A nanobody against a bacterial secondary thiamine-phosphate synthase

The surface that this nanobody covered was mostly loop, edged by strand and helix, with acidic and basic side chains scattered around a histidine, a leucine and a proline. It belonged to a bacterial secondary thiamine-phosphate synthase enzyme. Everything said here about binding was inferred from computed structures, with no measurement behind it.

The target sequence: MQTLRVTTERHEEMVDITSEVRRAVRDNDWRDGALLVYCPHTTAAITVNEGADPDVQRDILTTLRRLVPLEGDYRHSEGNSDAHVKSSLTGCGQLVVVADGEVKLGTWQHVYFCEFDGPRSRNVWLQFLPGGA

The starting nanobody: QVQLVESGGGLVQAGGTLKLSCAASGSISRLHVMAWYRQAPGKQRELVASIFRKGRTNYADSVKGRFTISKDNAENTLYLRMNSLKPEDTAVYYCKAAHITTTTYEDYWGQGTQVTVSS

A model of the two together, with the target as the first chain:
Amino acid sequence: MQTLRVTTERHEEMVDITSEVRRAVRDNDWRDGALLVYCPHTTAAITVNEGADPDVQRDILTTLRRLVPLEGDYRHSEGNSDAHVKSSLTGCGQLVVVADGEVKLGTWQHVYFCEFDGPRSRNVWLQFLPGGA
Amino acid sequence: QVQLVESGGGLVQAGGTLKLSCAASGSISRLHVMAWYRQAPGKQRELVASIFRKGRTNYADSVKGRFTISKDNAENTLYLRMNSLKPEDTAVYYCKAAHITTTTYEDYWGQGTQVTVSS
Repeated sequence: MQTLRVTTERHEEMVDITSEVRRAVRDNDWRDGALLVYCPHTTAAITVNEGADPDVQRDILTTLRRLVPLEGDYRHSEGNSDAHVKSSLTGCGQLVVVADGEVKLGTWQHVYFCEFDGPRSRNVWLQFLPGGA
Repeated sequence: QVQLVESGGGLVQAGGTLKLSCAASGSISRLHVMAWYRQAPGKQRELVASIFRKGRTNYADSVKGRFTISKDNAENTLYLRMNSLKPEDTAVYYCKAAHITTTTYEDYWGQGTQVTVSS
């Protein structure tokens, strides 16, 4: 397992970690299998989505804010219930295809660390699952 | 628009204490998060501490237990009390604030204040 450090600078943001993931695959010589990209935080998440148009990330964050308002009738004493809900809706992990020593993504796909309660110093866990053949 | 002005920096001996202030030109009670960042020469800017609207705080590991972030909504001022200062704490310290609506994200930054810790 490899740990990536991600520094977030905004309360809500999507940080493109695709390059860091690709580097980890090369540096560890992970050849064929699946890579679990895992967020071990309850107020952040991992998603795979478009990297070519920054309006996609803006629309995702804006829409999540509309669906799960920053303020509401929440009982959590920390006052960040919206971040917990967004984390659960988005998901804490993604499986990424690794073949021939390369991360296999569609033309527009990037791997994002989604911050919902920043700014923070965060971790991402990369766990390789070797393929059987 | 919110303007942020830092003060309280200076030269201090290792082991010493400083209190930084960040005066805001408007109400800070509605700001979602305020934070202190620092940047040492040749290094990337790093988060030092943050405080959320309802008082929850977060600290970088390197300063936890030594630094305390606080705010005073009546004075519209953010503070950073720095105890047990080390030469590694030498940096320009920046105040940051954010206001978030459903459709907008507004960041405000101060100009910075120099903190120098001598051995």

Residues are numbered sequentially along each chain, not by an antibody scheme. All mutations were in the nanobody, and each mutant was built on and compared with the parent, the best design up to then.

We begin with Arg56Lys and Thr103Asn. In CDR2, Arg56 formed a salt bridge with the target's Asp117, lay against Glu78 and Asn80, and hydrogen-bonded to the Glu78 backbone; Thr103, in CDR3, grazed the target's Thr62 and Arg66. The pair was worth a look because it severely impaired predicted binding. No reliable complex emerged. Lysine kept the charge, but perhaps could not replace arginine's broad, hydrogen-bonding tip.

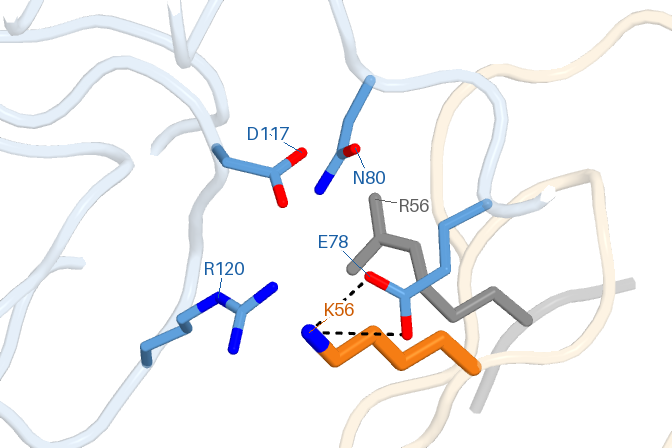
Arg56Lys near the target's Glu78, Asn80 and Asp117, with the old side chain gray, the new one orange and target residues blue. In every panel, a dashed line is a polar contact in that particular model; the text follows the consensus of the predictions, so the two can differ.

Next came Ser50Gly, Thr103Ser and Asp107Gly. Ser50 rested on the target's Pro119, Thr103 skimmed a helix, and Asp107 paired with the target's Arg10. The predicted affinity trailed the parent's by far. The placement was uncertain, possibly because all three side chains shrank and a salt bridge partner went.

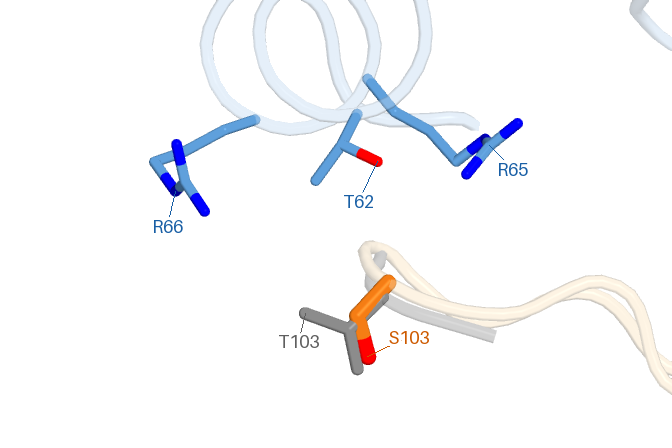
Thr103Ser beside the target's Thr62, Arg65 and Arg66.

His32Ile, Thr102Lys and Tyr105His came together. His32, in CDR1, brushed the target's Leu70; Thr102 met its Arg65 and Arg66; and Tyr105 lay against its Arg10 and His11. The mutant was predicted to lose affinity. It had no dependable pose, and a lysine beside two arginines may have been unwelcome.

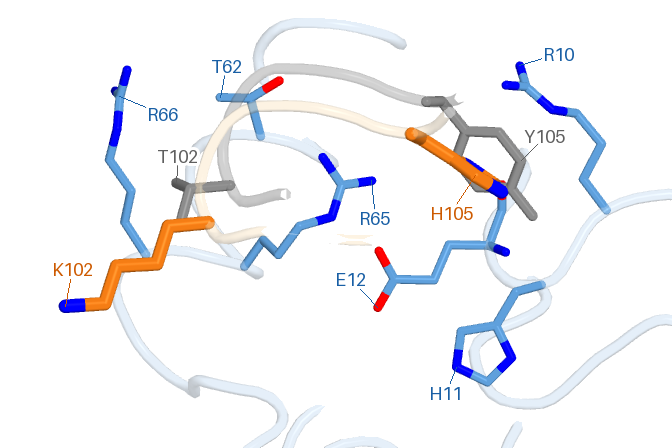
Tyr105His and Thr102Lys with the target's Arg10, His11, Arg65 and Arg66.

Lys54Asn, Arg56Asp and Tyr105Leu changed a lysine just reaching the target's Glu71, the arginine paired with its Asp117, and the tyrosine on its His11. Set against the parent, the modelled affinity came out far behind. The complex was unresolved, but aspartate would probably be repelled by the target's Glu78 and Asp117.

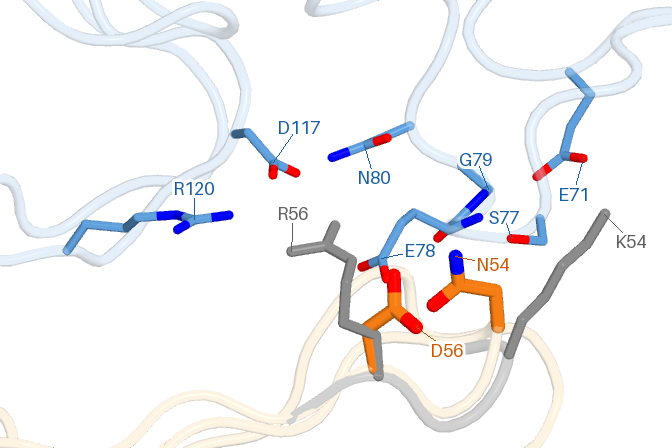
Arg56Asp and Lys54Asn laid onto the parent's pose, near the target's Glu71, Glu78 and Asp117.

Then came Leu31Phe, Ser50Val and Asn58Trp. Leu31 had no lasting contact, Ser50 sat on the target's Pro119, and Asn58 grazed its Pro119 and Arg120. This set deserved a look because it improved predicted binding, and it became the parent. Val50 stayed on the proline and Trp58 spread over the target's Arg120 and Ser121, while Phe31 found no partner. The added nonpolar surface plausibly outweighed a lost backbone hydrogen bond from Thr101 to the target's Arg65.

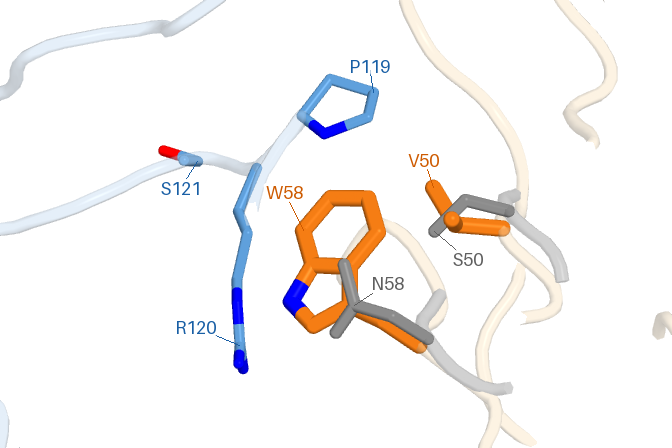
Asn58Trp and Ser50Val with the target's Pro119, Arg120 and Ser121.

Phe52Trp, Arg56Gln and Thr103Val followed. Phe52 nestled against the target's His11, Asp117 and Gly118, Arg56 now bridged to both its Glu78 and Asp117, and Thr103 remained peripheral. The computed affinity fell far short of the parent's. No convincing arrangement appeared; glutamine could not form salt bridges, and tryptophan may have been too bulky.

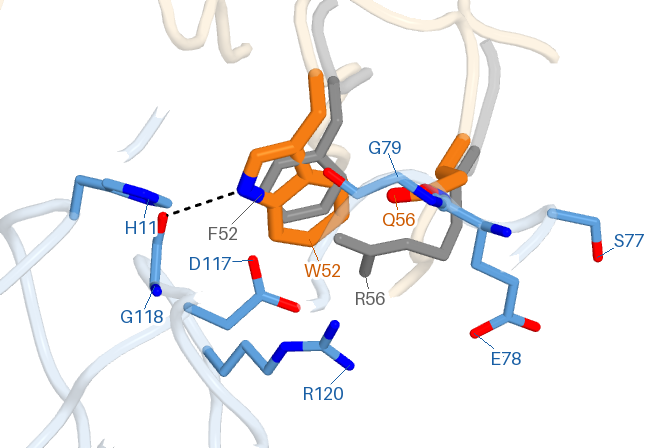
Phe52Trp and Arg56Gln near the target's His11, Glu78 and Asp117.

Phe52Tyr, Arg53Leu and Tyr105Thr altered both rings on the target's His11 and the arginine paired with its Glu71. This mutant was expected to lose affinity. Tyr52 gained hydrogen bonds to the target's Arg120 and Pro119 backbone, but Leu53 hardly reached Glu71, and Thr105 merely brushed Arg65. The new bonds apparently did not repay the lost salt bridge and ring contacts.

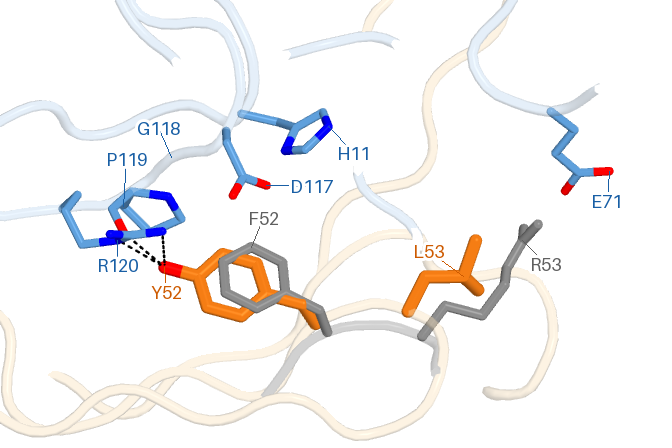
Phe52Tyr and Arg53Leu with the target's His11, Glu71, Pro119 and Arg120.

Arg53Asn, Arg56Ser and Trp58Leu replaced the CDR2 arginines facing the target's acids and the ring over its Arg120. In predicted affinity, the mutant finished far behind the parent. It could not be placed reliably, probably because CDR2 gave up its salt bridges and much contact surface at once.

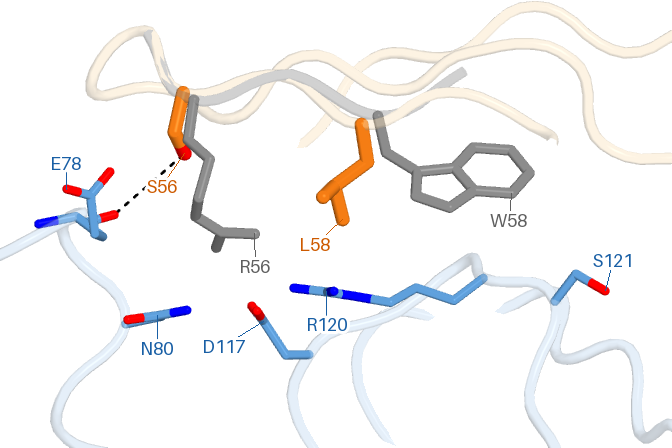
Arg56Ser and Trp58Leu near the target's Glu78, Asp117, Arg120 and Ser121.

Val50Ile, Ile100Gly and Tyr105Leu came next. Val50 touched the target's Pro119, Ile100 its His11, Arg65 and Leu70, and Tyr105 its Arg10 and His11. The combination was notable for sharply impairing predicted binding. Its pose was uncertain, though removing the Ile100 side chain would likely leave a hollow in the interface.

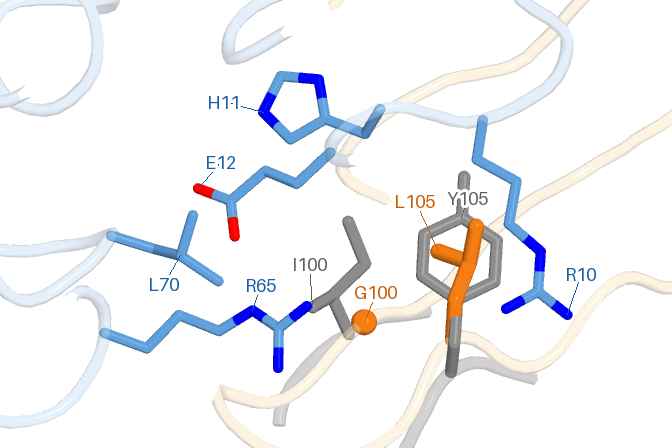
Tyr105Leu and Ile100Gly laid onto the parent's pose, by the target's Arg10, His11 and Leu70.

Phe52Trp returned with Tyr105Arg and Asp107Gln. The old rings flanked the target's His11, and Asp107 now only skimmed its Arg10. The expected affinity lay far below the parent's. No trustworthy complex formed, and adding positive charge while removing negative charge near that arginine may have contributed.

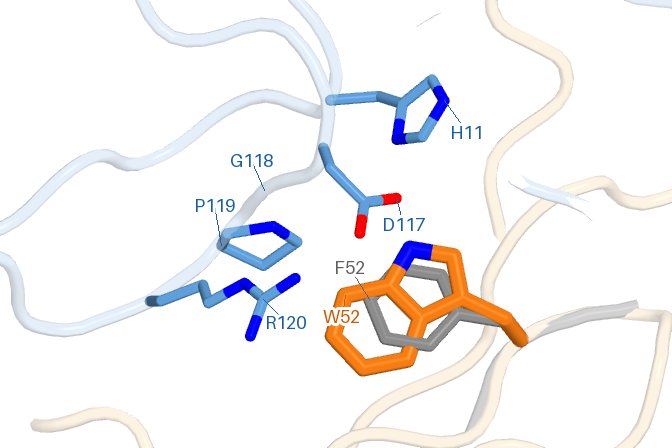
Phe52Trp laid onto the parent's pose, near the target's His11, Asp117 and Gly118.

Thr101Arg, Thr102Ile and Tyr105Pro reworked CDR3, where Thr101 grazed the target's Arg65, Thr102 met its Arg65 and Arg66, and Tyr105 bonded to its His11 backbone. The mutant was predicted to bind less tightly. Arg101 added no contact, Ile102 kept the backbone hydrogen bond to Arg65, and Pro105 leaned on Arg65 too. Losing the tyrosine's contacts seemed the likeliest cost.

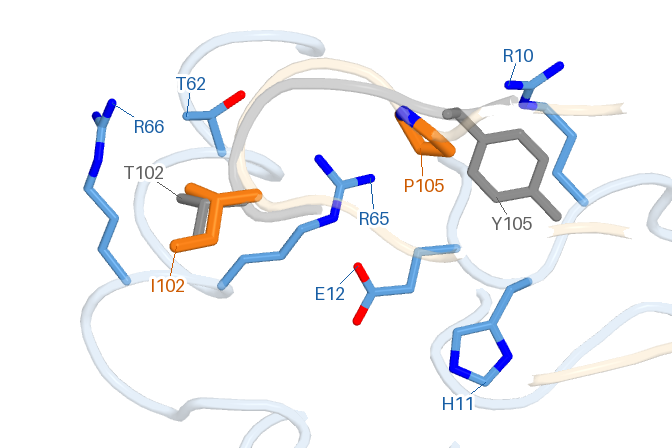
Thr102Ile and Tyr105Pro with the target's Arg10, His11, Arg65 and Arg66.

Val50Ser and Arg53Lys changed the residues facing the target's Pro119 and Glu71, respectively. Against the parent, the computed affinity came out behind. Lys53 kept the salt bridge, while Ser50 traded packing for a hydrogen bond to the proline's backbone. Nonpolar contact may suit that spot better, although the lysine could have shared the cost.

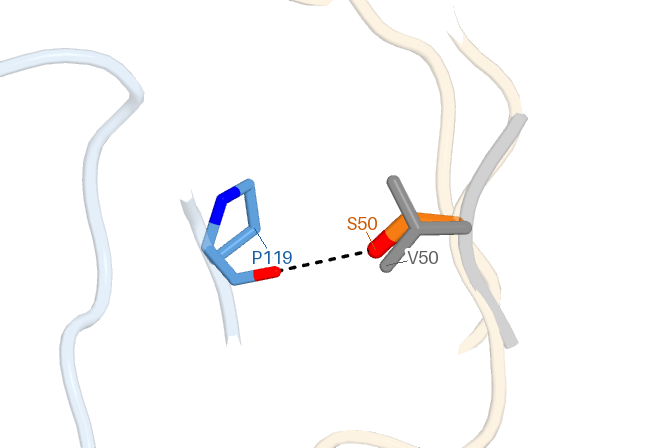
Val50Ser beside the target's Pro119.

His99Tyr, Thr103Tyr and Thr104Val were all in CDR3. Of the old residues, only Thr103 reached the target, lightly, around its Thr62. The trio merited a look because it improved predicted binding, and it was carried forward. Tyr103 settled against that threonine, while Tyr99 and Val104 stayed clear. Thr101 regained its bond to the target's Arg65, and Tyr105 exchanged packing against His11 for a hydrogen bond to the Glu12 backbone, suggesting a better-seated loop.

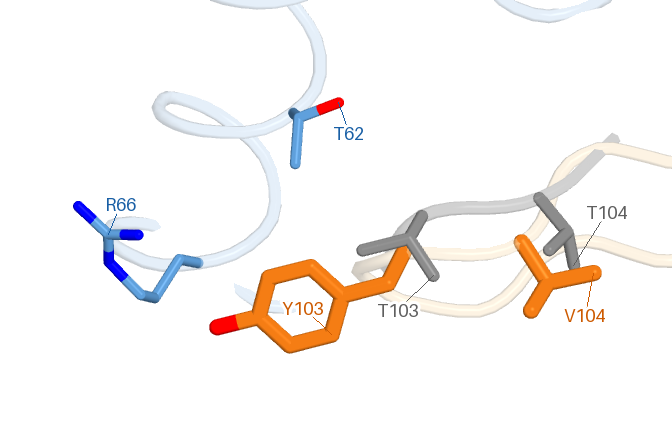
Thr103Tyr and Thr104Val near the target's Thr62 and Arg66.

His32Leu, Arg53Lys and Tyr105Ala followed. His32 now rested on the target's Leu70, Arg53 paired with its Glu71, and Tyr105 bonded to its His11 and Glu12 backbone. The predicted affinity trailed the parent's. Leu32 added contact with His11 and Lys53 held the bridge, but Ala105 offered only a backbone bond to the target's Arg10, probably a poor substitute for the tyrosine.

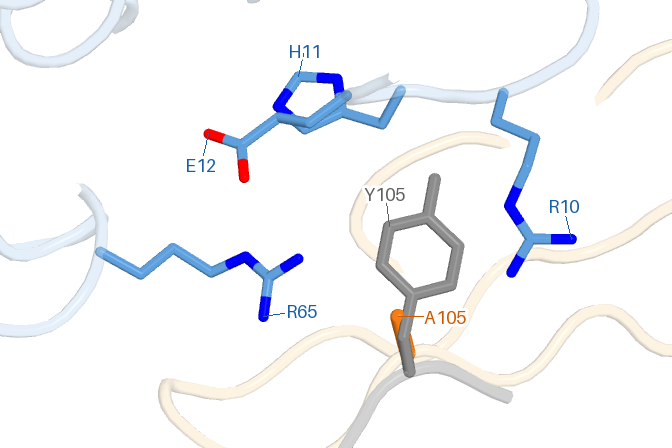
Tyr105Ala with the target's Arg10, His11 and Glu12.

Phe52Leu, Arg56Tyr and Trp58Tyr changed the CDR2 residues lying along the target's Asp117 to Ser121. This mutant was expected to give up affinity. Leu52 made only glancing contacts, Tyr56 lay against the target's Glu78 and Arg120, and Tyr58 bonded to its Ser121 backbone. Fresh contacts from Val33 and Tyr105 to the target's His11 apparently could not offset the missing salt bridge and looser packing.

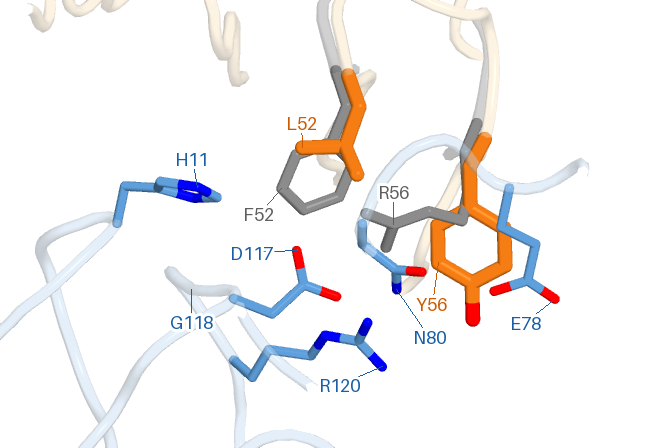
Arg56Tyr and Phe52Leu near the target's His11, Glu78, Asp117 and Arg120.

His32Trp and Phe52His changed the residue on the target's Leu70 and the ring against its His11, Asp117 and Gly118. The modelled affinity came out ahead, making this the new parent. Trp32 hydrogen-bonded to the target's His11 and covered it along with Leu70 and Glu71. His52 kept only Asp117, and Thr102 no longer lay against the target's Arg65. The larger ring may have taken over His11 as the smaller one withdrew, though neither mutation was tried alone.

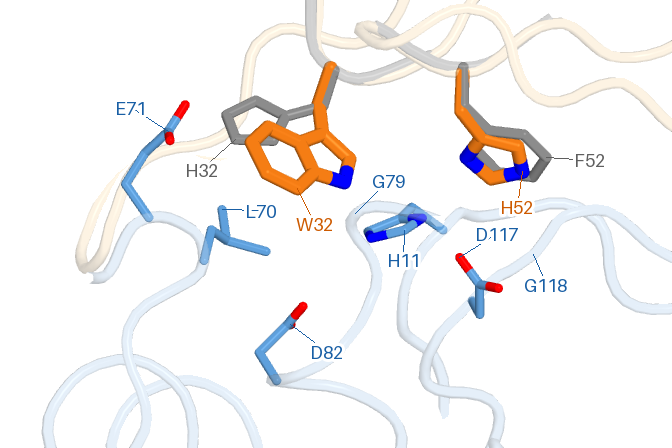
His32Trp and Phe52His with the target's His11, Leu70, Glu71 and Asp117.

Trp58Tyr, Lys96Asn and Tyr103Trp altered the ring over the target's Arg120 and Ser121, the lysine bonded to its Glu9 backbone, and the ring on its Thr62. They were of interest because they impaired predicted binding. Trp103 also reached the target's Arg66, and Tyr105 regained packing against His11, but Tyr58 lost Ser121 and Asn96 lost its hold altogether. Those losses presumably dominated.

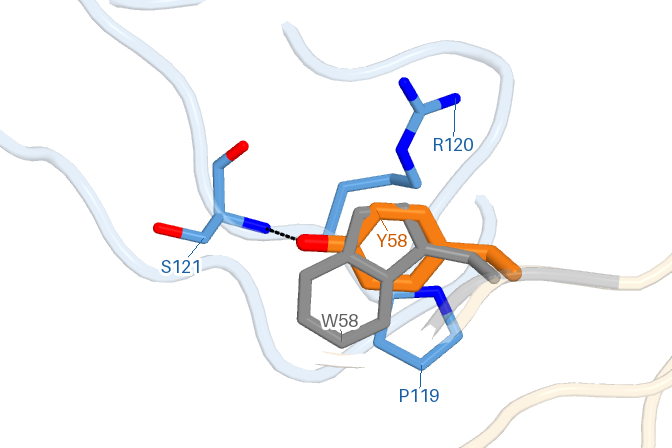
Trp58Tyr beside the target's Pro119, Arg120 and Ser121.

The best design overall therefore carried Leu31Phe, His32Trp, Ser50Val, Phe52His, Asn58Trp, His99Tyr, Thr103Tyr and Thr104Val. Its interface was modelled with confidence, and its predicted binding far exceeded that of the starting nanobody.

The final sequence: QVQLVESGGGLVQAGGTLKLSCAASGSISRFWVMAWYRQAPGKQRELVAVIHRKGRTWYADSVKGRFTISKDNAENTLYLRMNSLKPEDTAVYYCKAAYITTYVYEDYWGQGTQVTVSS

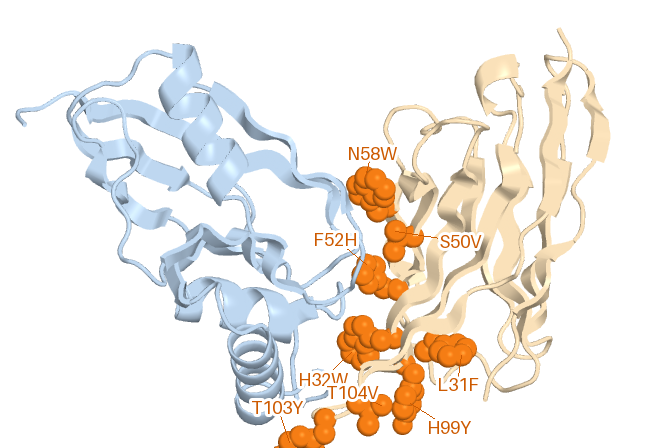
The whole final complex, with the target pale blue, the nanobody pale orange and side chains differing from the start as orange spheres.

So what did this target want? Since mutations always came in groups, individual preferences remained inferences. The predictions favored arginines at nanobody positions 53 and 56, facing the target's Glu71, Glu78 and Asp117, and Tyr105 with Asp107 along its Arg10 to Glu12 loop. They favored Trp32 and Ile100 over the target's His11 and Leu70, Val50 on its Pro119, a compact ring such as His52 by its Asp117, Trp58 over its Arg120 and Ser121, and Tyr103 on its Thr62. Hydrogen bonds completed the interface, from Tyr37 and Lys96 to the target's Glu9 backbone and from the backbone of Thr101 and Thr102 to its Arg65.

The predictions argued against added positive charge near the target's arginines, tryptophan at position 52, and glycine in place of contacting side chains. Above all, they favored keeping Arg56 and Tyr105, since every mutant that replaced either was predicted to bind less well.